Client: The target is immunity protein Imm6 from the Terrabacteria group, possibly just one domain of it.

Target sequence: MENYKLANFMQILTECLSSYLKKKEDIVFVKKTLEMTQDFLLDKETVSPDALYDRLENINEEDILTYFDLDKESAPSVWVCIADFVAYICKLSYDESGEKYLPETIEAVDEATLTEFFTQYKENLSLFSDLSVAATTALQEKEVDLTDEAVHTYYVQLFGDDK

Starting minibinder: MESNAYAFEFQGADVLVEFKGDSLIVEIELEGFKRRYVIPGVRKRSYSSFEELLEDPQDPLQEIYDNIKRAIEEALRQ

Where does the binder sit?

Consultant: Its fourth strand pairs with the backbone of target Leu102 and Glu104, while its helix reaches target Tyr101 and the acidic patch around Asp50. All structures and outcomes here are computed, and no experiment supports them.

Client: What happens with A5S and R45E?

Consultant: This mutant is predicted to bind better and becomes the template, the design that further edits build on. Binder position 5, in the first strand, has no stable contact before or after. In a loop, Arg45 only grazes target Tyr101, and Glu45 makes no lasting contact. The helix's Glu63 now rests against target Lys100, but the contacts don't clearly explain the gain, and neither edit can be credited alone.

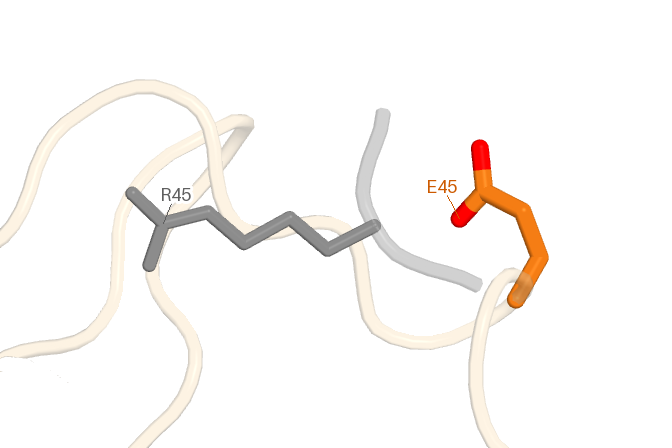
R45E, with the old side chain gray and the new one orange; target residues, blue in close-ups, are too distant to appear here. In every panel, a dashed line is a polar contact in that particular model; the text follows the consensus of the predictions, so the two can differ.

Client: How about E29Y with P60A?

Consultant: The calculation disfavors the pair. Binder position 29, in the third strand, stays off the target. In the helix, Ala60 touches target Tyr101 as proline does. Binder Phe33 gains contact with target Ile59, while binder Ala71 loses target Asp50. That may reflect a shift in how the binder sits, and the template stays as it is.

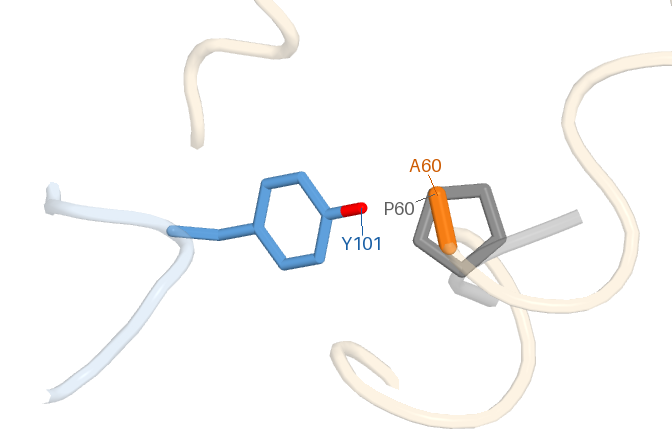
P60A beside target Tyr101.

Client: And K20N with E74H?

Consultant: It is predicted to bind worse. In the binder's second strand, Lys20 forms a salt bridge with target Glu104 that neutral asparagine cannot replace. In the helix, Glu74 hydrogen-bonds to target Ser48, whereas histidine leans on target Ala51. Binder Pro40, Glu63 and Ala71 also lose packing. These losses seem to outweigh any relief from removing the negative charge of Glu74 near target Asp50.

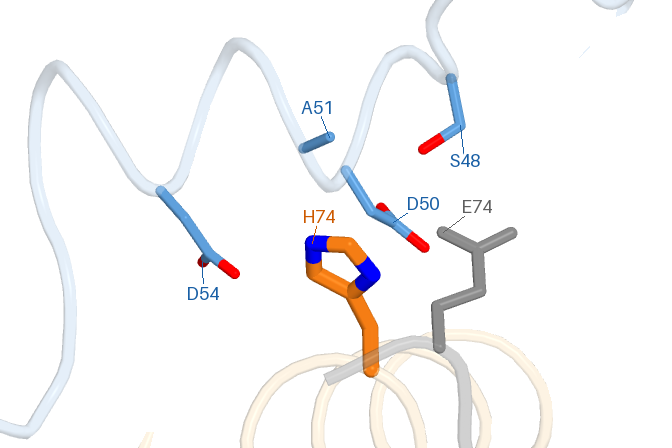
E74H with target Ser48, Asp50, Ala51 and Asp54.

Client: What does P57Q do?

Consultant: It is favored by the calculation, and joins A5S and R45E in the template. Neither residue at this position in the binder's helix holds a contact with the target, and the packing of binder Glu63 on target Lys100 disappears, so contacts don't explain the result. Glutamine may simply suit the helix better, since proline restricts the backbone and lacks an amide hydrogen.

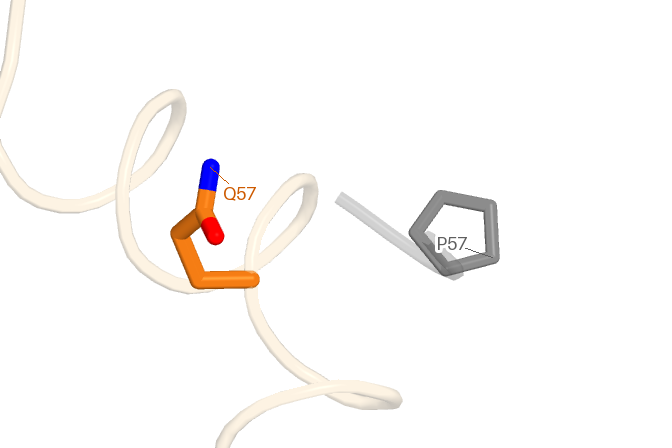
P57Q, with no target residue near enough to draw.

Client: What about R35H and A71K together?

Consultant: That mutant is predicted to bind far worse. Arg35, on the binder's fourth strand, forms salt bridges with target Asp50 and Asp54 and lies against Tyr53. Histidine, shorter and mostly neutral, keeps only the tyrosine contact. In the helix, Lys71 bridges to target Asp50 where alanine only packs, but binder Glu74 loses its bond to target Ser48. A positive charge supplied from the helix apparently doesn't substitute for the arginine, although the lysine could do harm of its own.

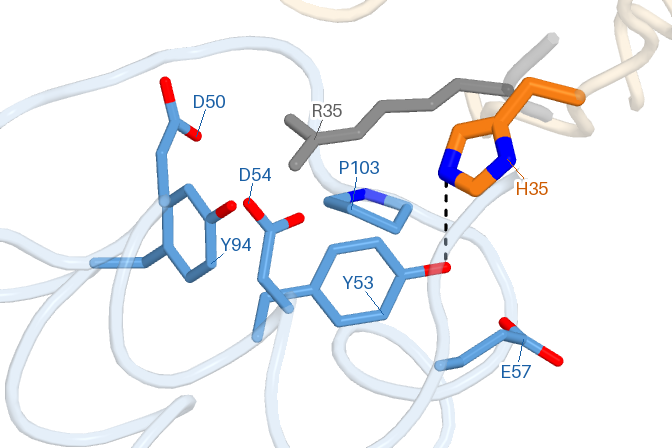
R35H among target Asp50, Tyr53, Asp54, Glu57, Tyr94 and Pro103.

Client: How does Y37F fare?

Consultant: The calculation strongly disfavors it. Binder Tyr37, also on the fourth strand, lies against target Leu102 and Pro103, while phenylalanine retains only Pro103. The binder's helix suffers too, with Ala71 leaving target Asp50 and Glu74 losing target Ser48. Only a hydroxyl is removed, so that group may help seat the strand and helix together, though no hydrogen bond from it to the target is evident.

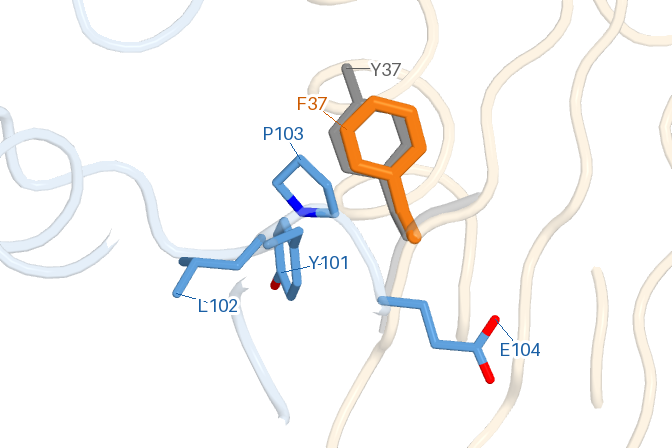
Y37F beside target Tyr101, Leu102, Pro103 and Glu104.

Client: What comes of F33R with P60V?

Consultant: Predicted binding is much worse. In the template, Phe33 on the fourth strand touches target Ile59, and Pro60 in the helix touches target Tyr101. The mutant cannot be placed reliably, so its contacts are unknown. A charge may be unwelcome beside the hydrophobic isoleucine, or branched valine may fit the helix poorly.

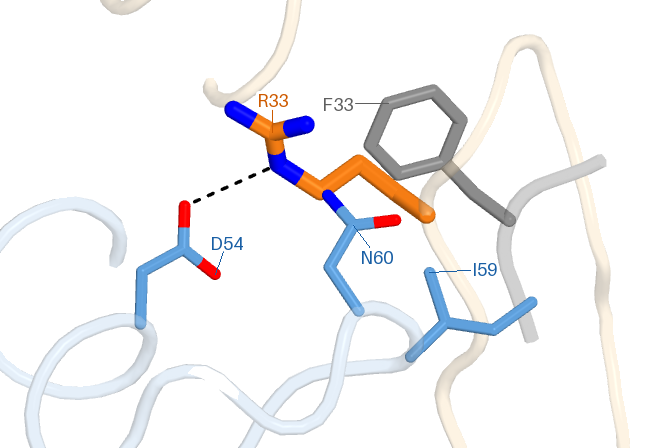
F33R near target Asp54, Ile59 and Asn60.

Client: And V38G with E74S?

Consultant: This pair is heavily disfavored by the calculation, and no trustworthy complex emerges. Binder Val38 pairs its backbone with target Leu102 and sets its side chain against Glu104 and Glu107. Glycine could still make the backbone bond, but it has no side chain and tends to loosen a strand. Serine at binder position 74 may also be too short to reach target Ser48.

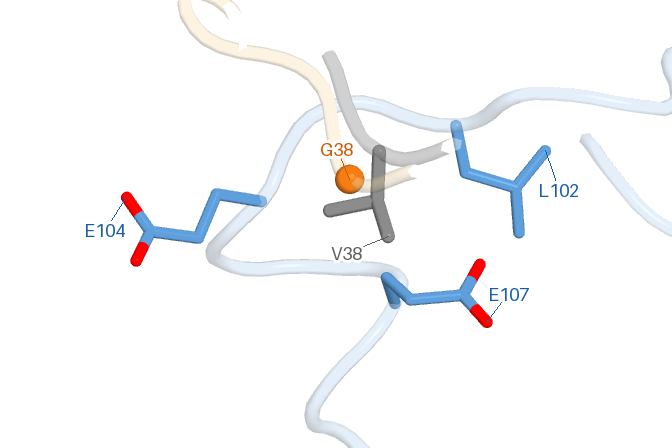
V38G with target Leu102, Glu104 and Glu107.

Client: What is the result for I25A and R35M?

Consultant: The mutant is predicted to bind far worse, with its position on the target left uncertain. Ile25, in the binder's third strand, rests on target Glu104, and alanine offers much less surface. Methionine keeps some of the length of binder Arg35 but cannot form salt bridges with target Asp50 and Asp54. Like R35H, this suggests that the charge matters, though neither mutant isolates it.

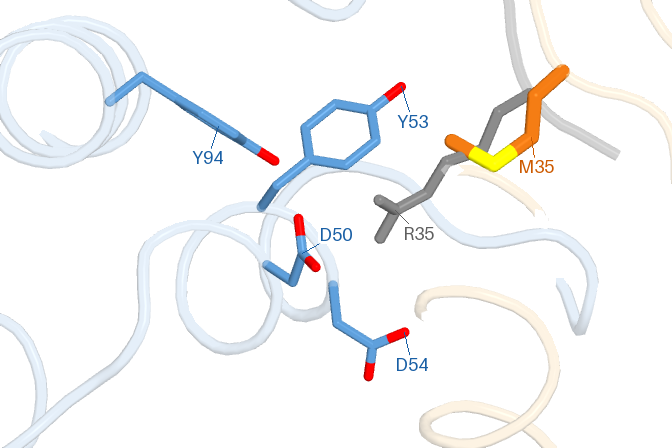
R35M with target Asp50, Tyr53, Asp54 and Tyr94.

Client: How do R36A and E74I turn out?

Consultant: They are disfavored by the calculation. On the binder's fourth strand, Ala36 preserves the backbone hydrogen bond to target Glu104 but gives up arginine's salt bridge and packing there. Binder Ile74 rests against target Asp50, removing the like-charge pairing along with the bond to Ser48. The surviving strand pairing may be why the penalty isn't larger.

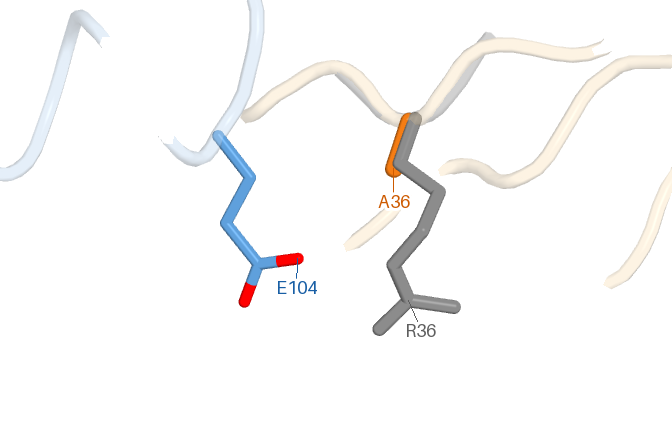
R36A beside target Glu104.

Client: What about R70Y with E74A?

Consultant: Binding is predicted to be worse. In the template's helix, Arg70 forms salt bridges with target Asp50 and Glu99, and Glu74 bonds to target Ser48. Neither replacement keeps a steady hold on the target. This polar patch seems to prefer long, charged partners, but the share due to each edit is unknown.

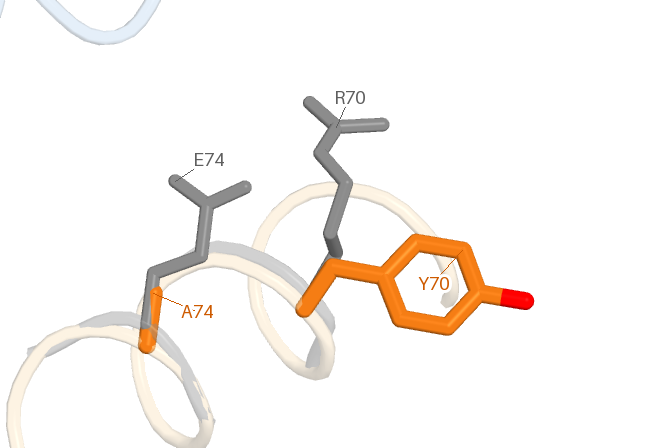
R70Y and E74A, with no target residue close enough to show.

Client: And I64Y?

Consultant: The calculation disfavors it by a wide margin. Ile64, in the binder's helix, sits against target Tyr101, as do binder Ile39, Pro40, Pro60 and Glu63. With tyrosine there, no dependable binding arrangement is found. A larger ring with a polar tip probably overcrowds this cluster.

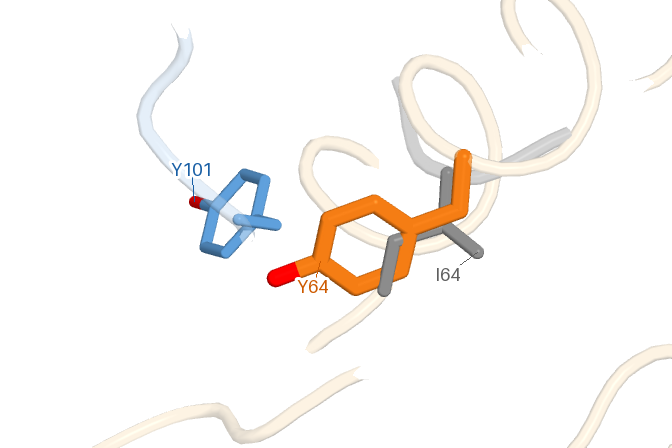
I64Y overlaid on the template's pose, beside target Tyr101.

Client: What do Y37A and I39M give?

Consultant: They give a mutant predicted to bind much worse, whose docking is unresolved. Both edits fall on the binder's fourth strand. Alanine removes the ring that covers target Leu102 and Pro103, and flexible methionine replaces the branched isoleucine against target Tyr101. Given Y37F, losing the tyrosine is a plausible cause, but I39M may contribute.

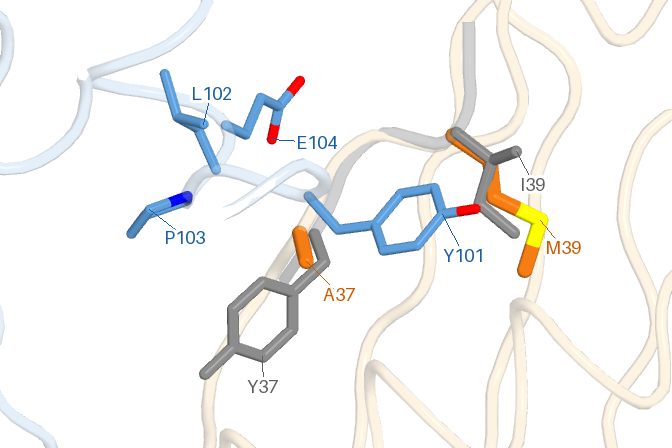
Y37A and I39M with target Tyr101, Leu102, Pro103 and Glu104.

Client: How about I68F with R77S?

Consultant: This mutant is predicted to bind far better, and both edits enter the template. Both lie in the binder's helix, and neither position steadily touches the target before or after. What changes is binder Arg35, which gains packing against target Asp50 and a hydrogen bond to Tyr94. Phenylalanine might adjust how the helix sits on the sheet and so position that arginine, but this is an inference, and R77S could matter as well.

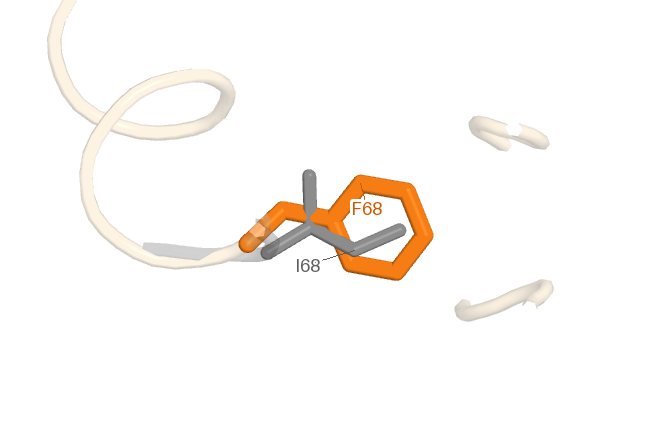
I68F, with no target residue within drawing range.

Client: What happens with I64V and A71N?

Consultant: The calculation strongly disfavors them. In the binder's helix, Val64 still meets target Tyr101 and Asn71 still meets target Asp50. However, binder Arg35 loses its new packing on Asp50 and its bond to Tyr94, and the contact with target Ile59 passes from binder Lys34 to Phe33. Shrinking one helix residue while enlarging another may shift the binder enough to disturb the arginine.

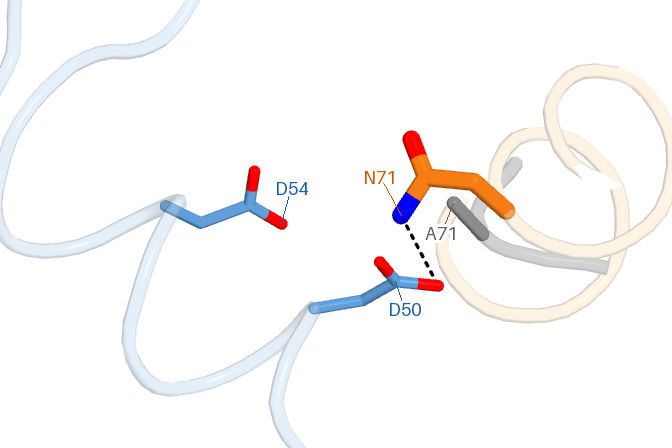
A71N near target Asp50 and Asp54.

Client: Which design is best overall?

Consultant: The template carrying A5S, R45E, P57Q, I68F and R77S. It is predicted to bind far better than the start, with a confidently modelled interface, even though none of its edited residues makes steady contact with the target.

Its sequence: MESNSYAFEFQGADVLVEFKGDSLIVEIELEGFKRRYVIPGVRKESYSSFEELLEDQQDPLQEIYDNFKRAIEEALSQ

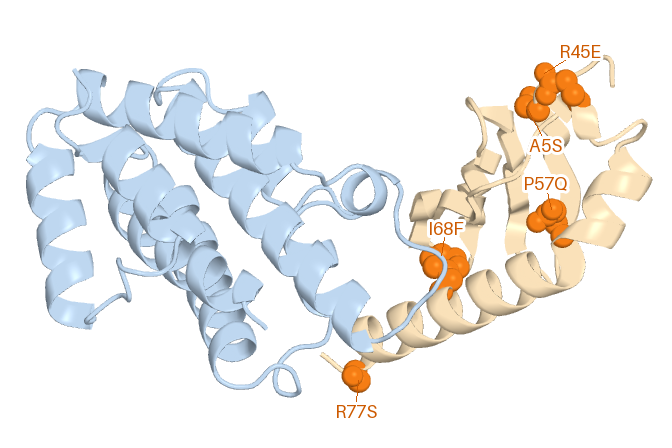
The whole final complex, with the target pale blue, the binder pale orange and side chains that differ from the start as orange spheres.

Client: So what does this target want from a binder?

Consultant: The predictions favor a strand whose positions 36 and 38 pair with the backbone of target Glu104 and Leu102, backed by positive side chains. Binder Arg35 faces target Asp50, Asp54, Tyr53 and Tyr94, while binder Lys20 and Arg36 flank target Glu104.

For packing, they favor tyrosine at binder position 37, hydroxyl included, over target Leu102 and Pro103, and branched Ile25 and Val38 against target Glu104. Target Tyr101 is cradled by binder Ile39, Pro40, Pro60 and Ile64, along with Glu63, which also bridges to target Lys100. Near target Asp50, the preferred design keeps a small Ala71 and a Glu74 bonded to target Ser48. Every mutant replacing that glutamate is disfavored despite the nearby like charge, though always alongside another edit.

The clearest things to avoid are phenylalanine at binder position 37 and tyrosine at 64. Paired edits also argue against stripping positive charges from the interface or trimming the strand's side chains. The predicted gains come from keeping the contact residues and tuning the scaffold around them.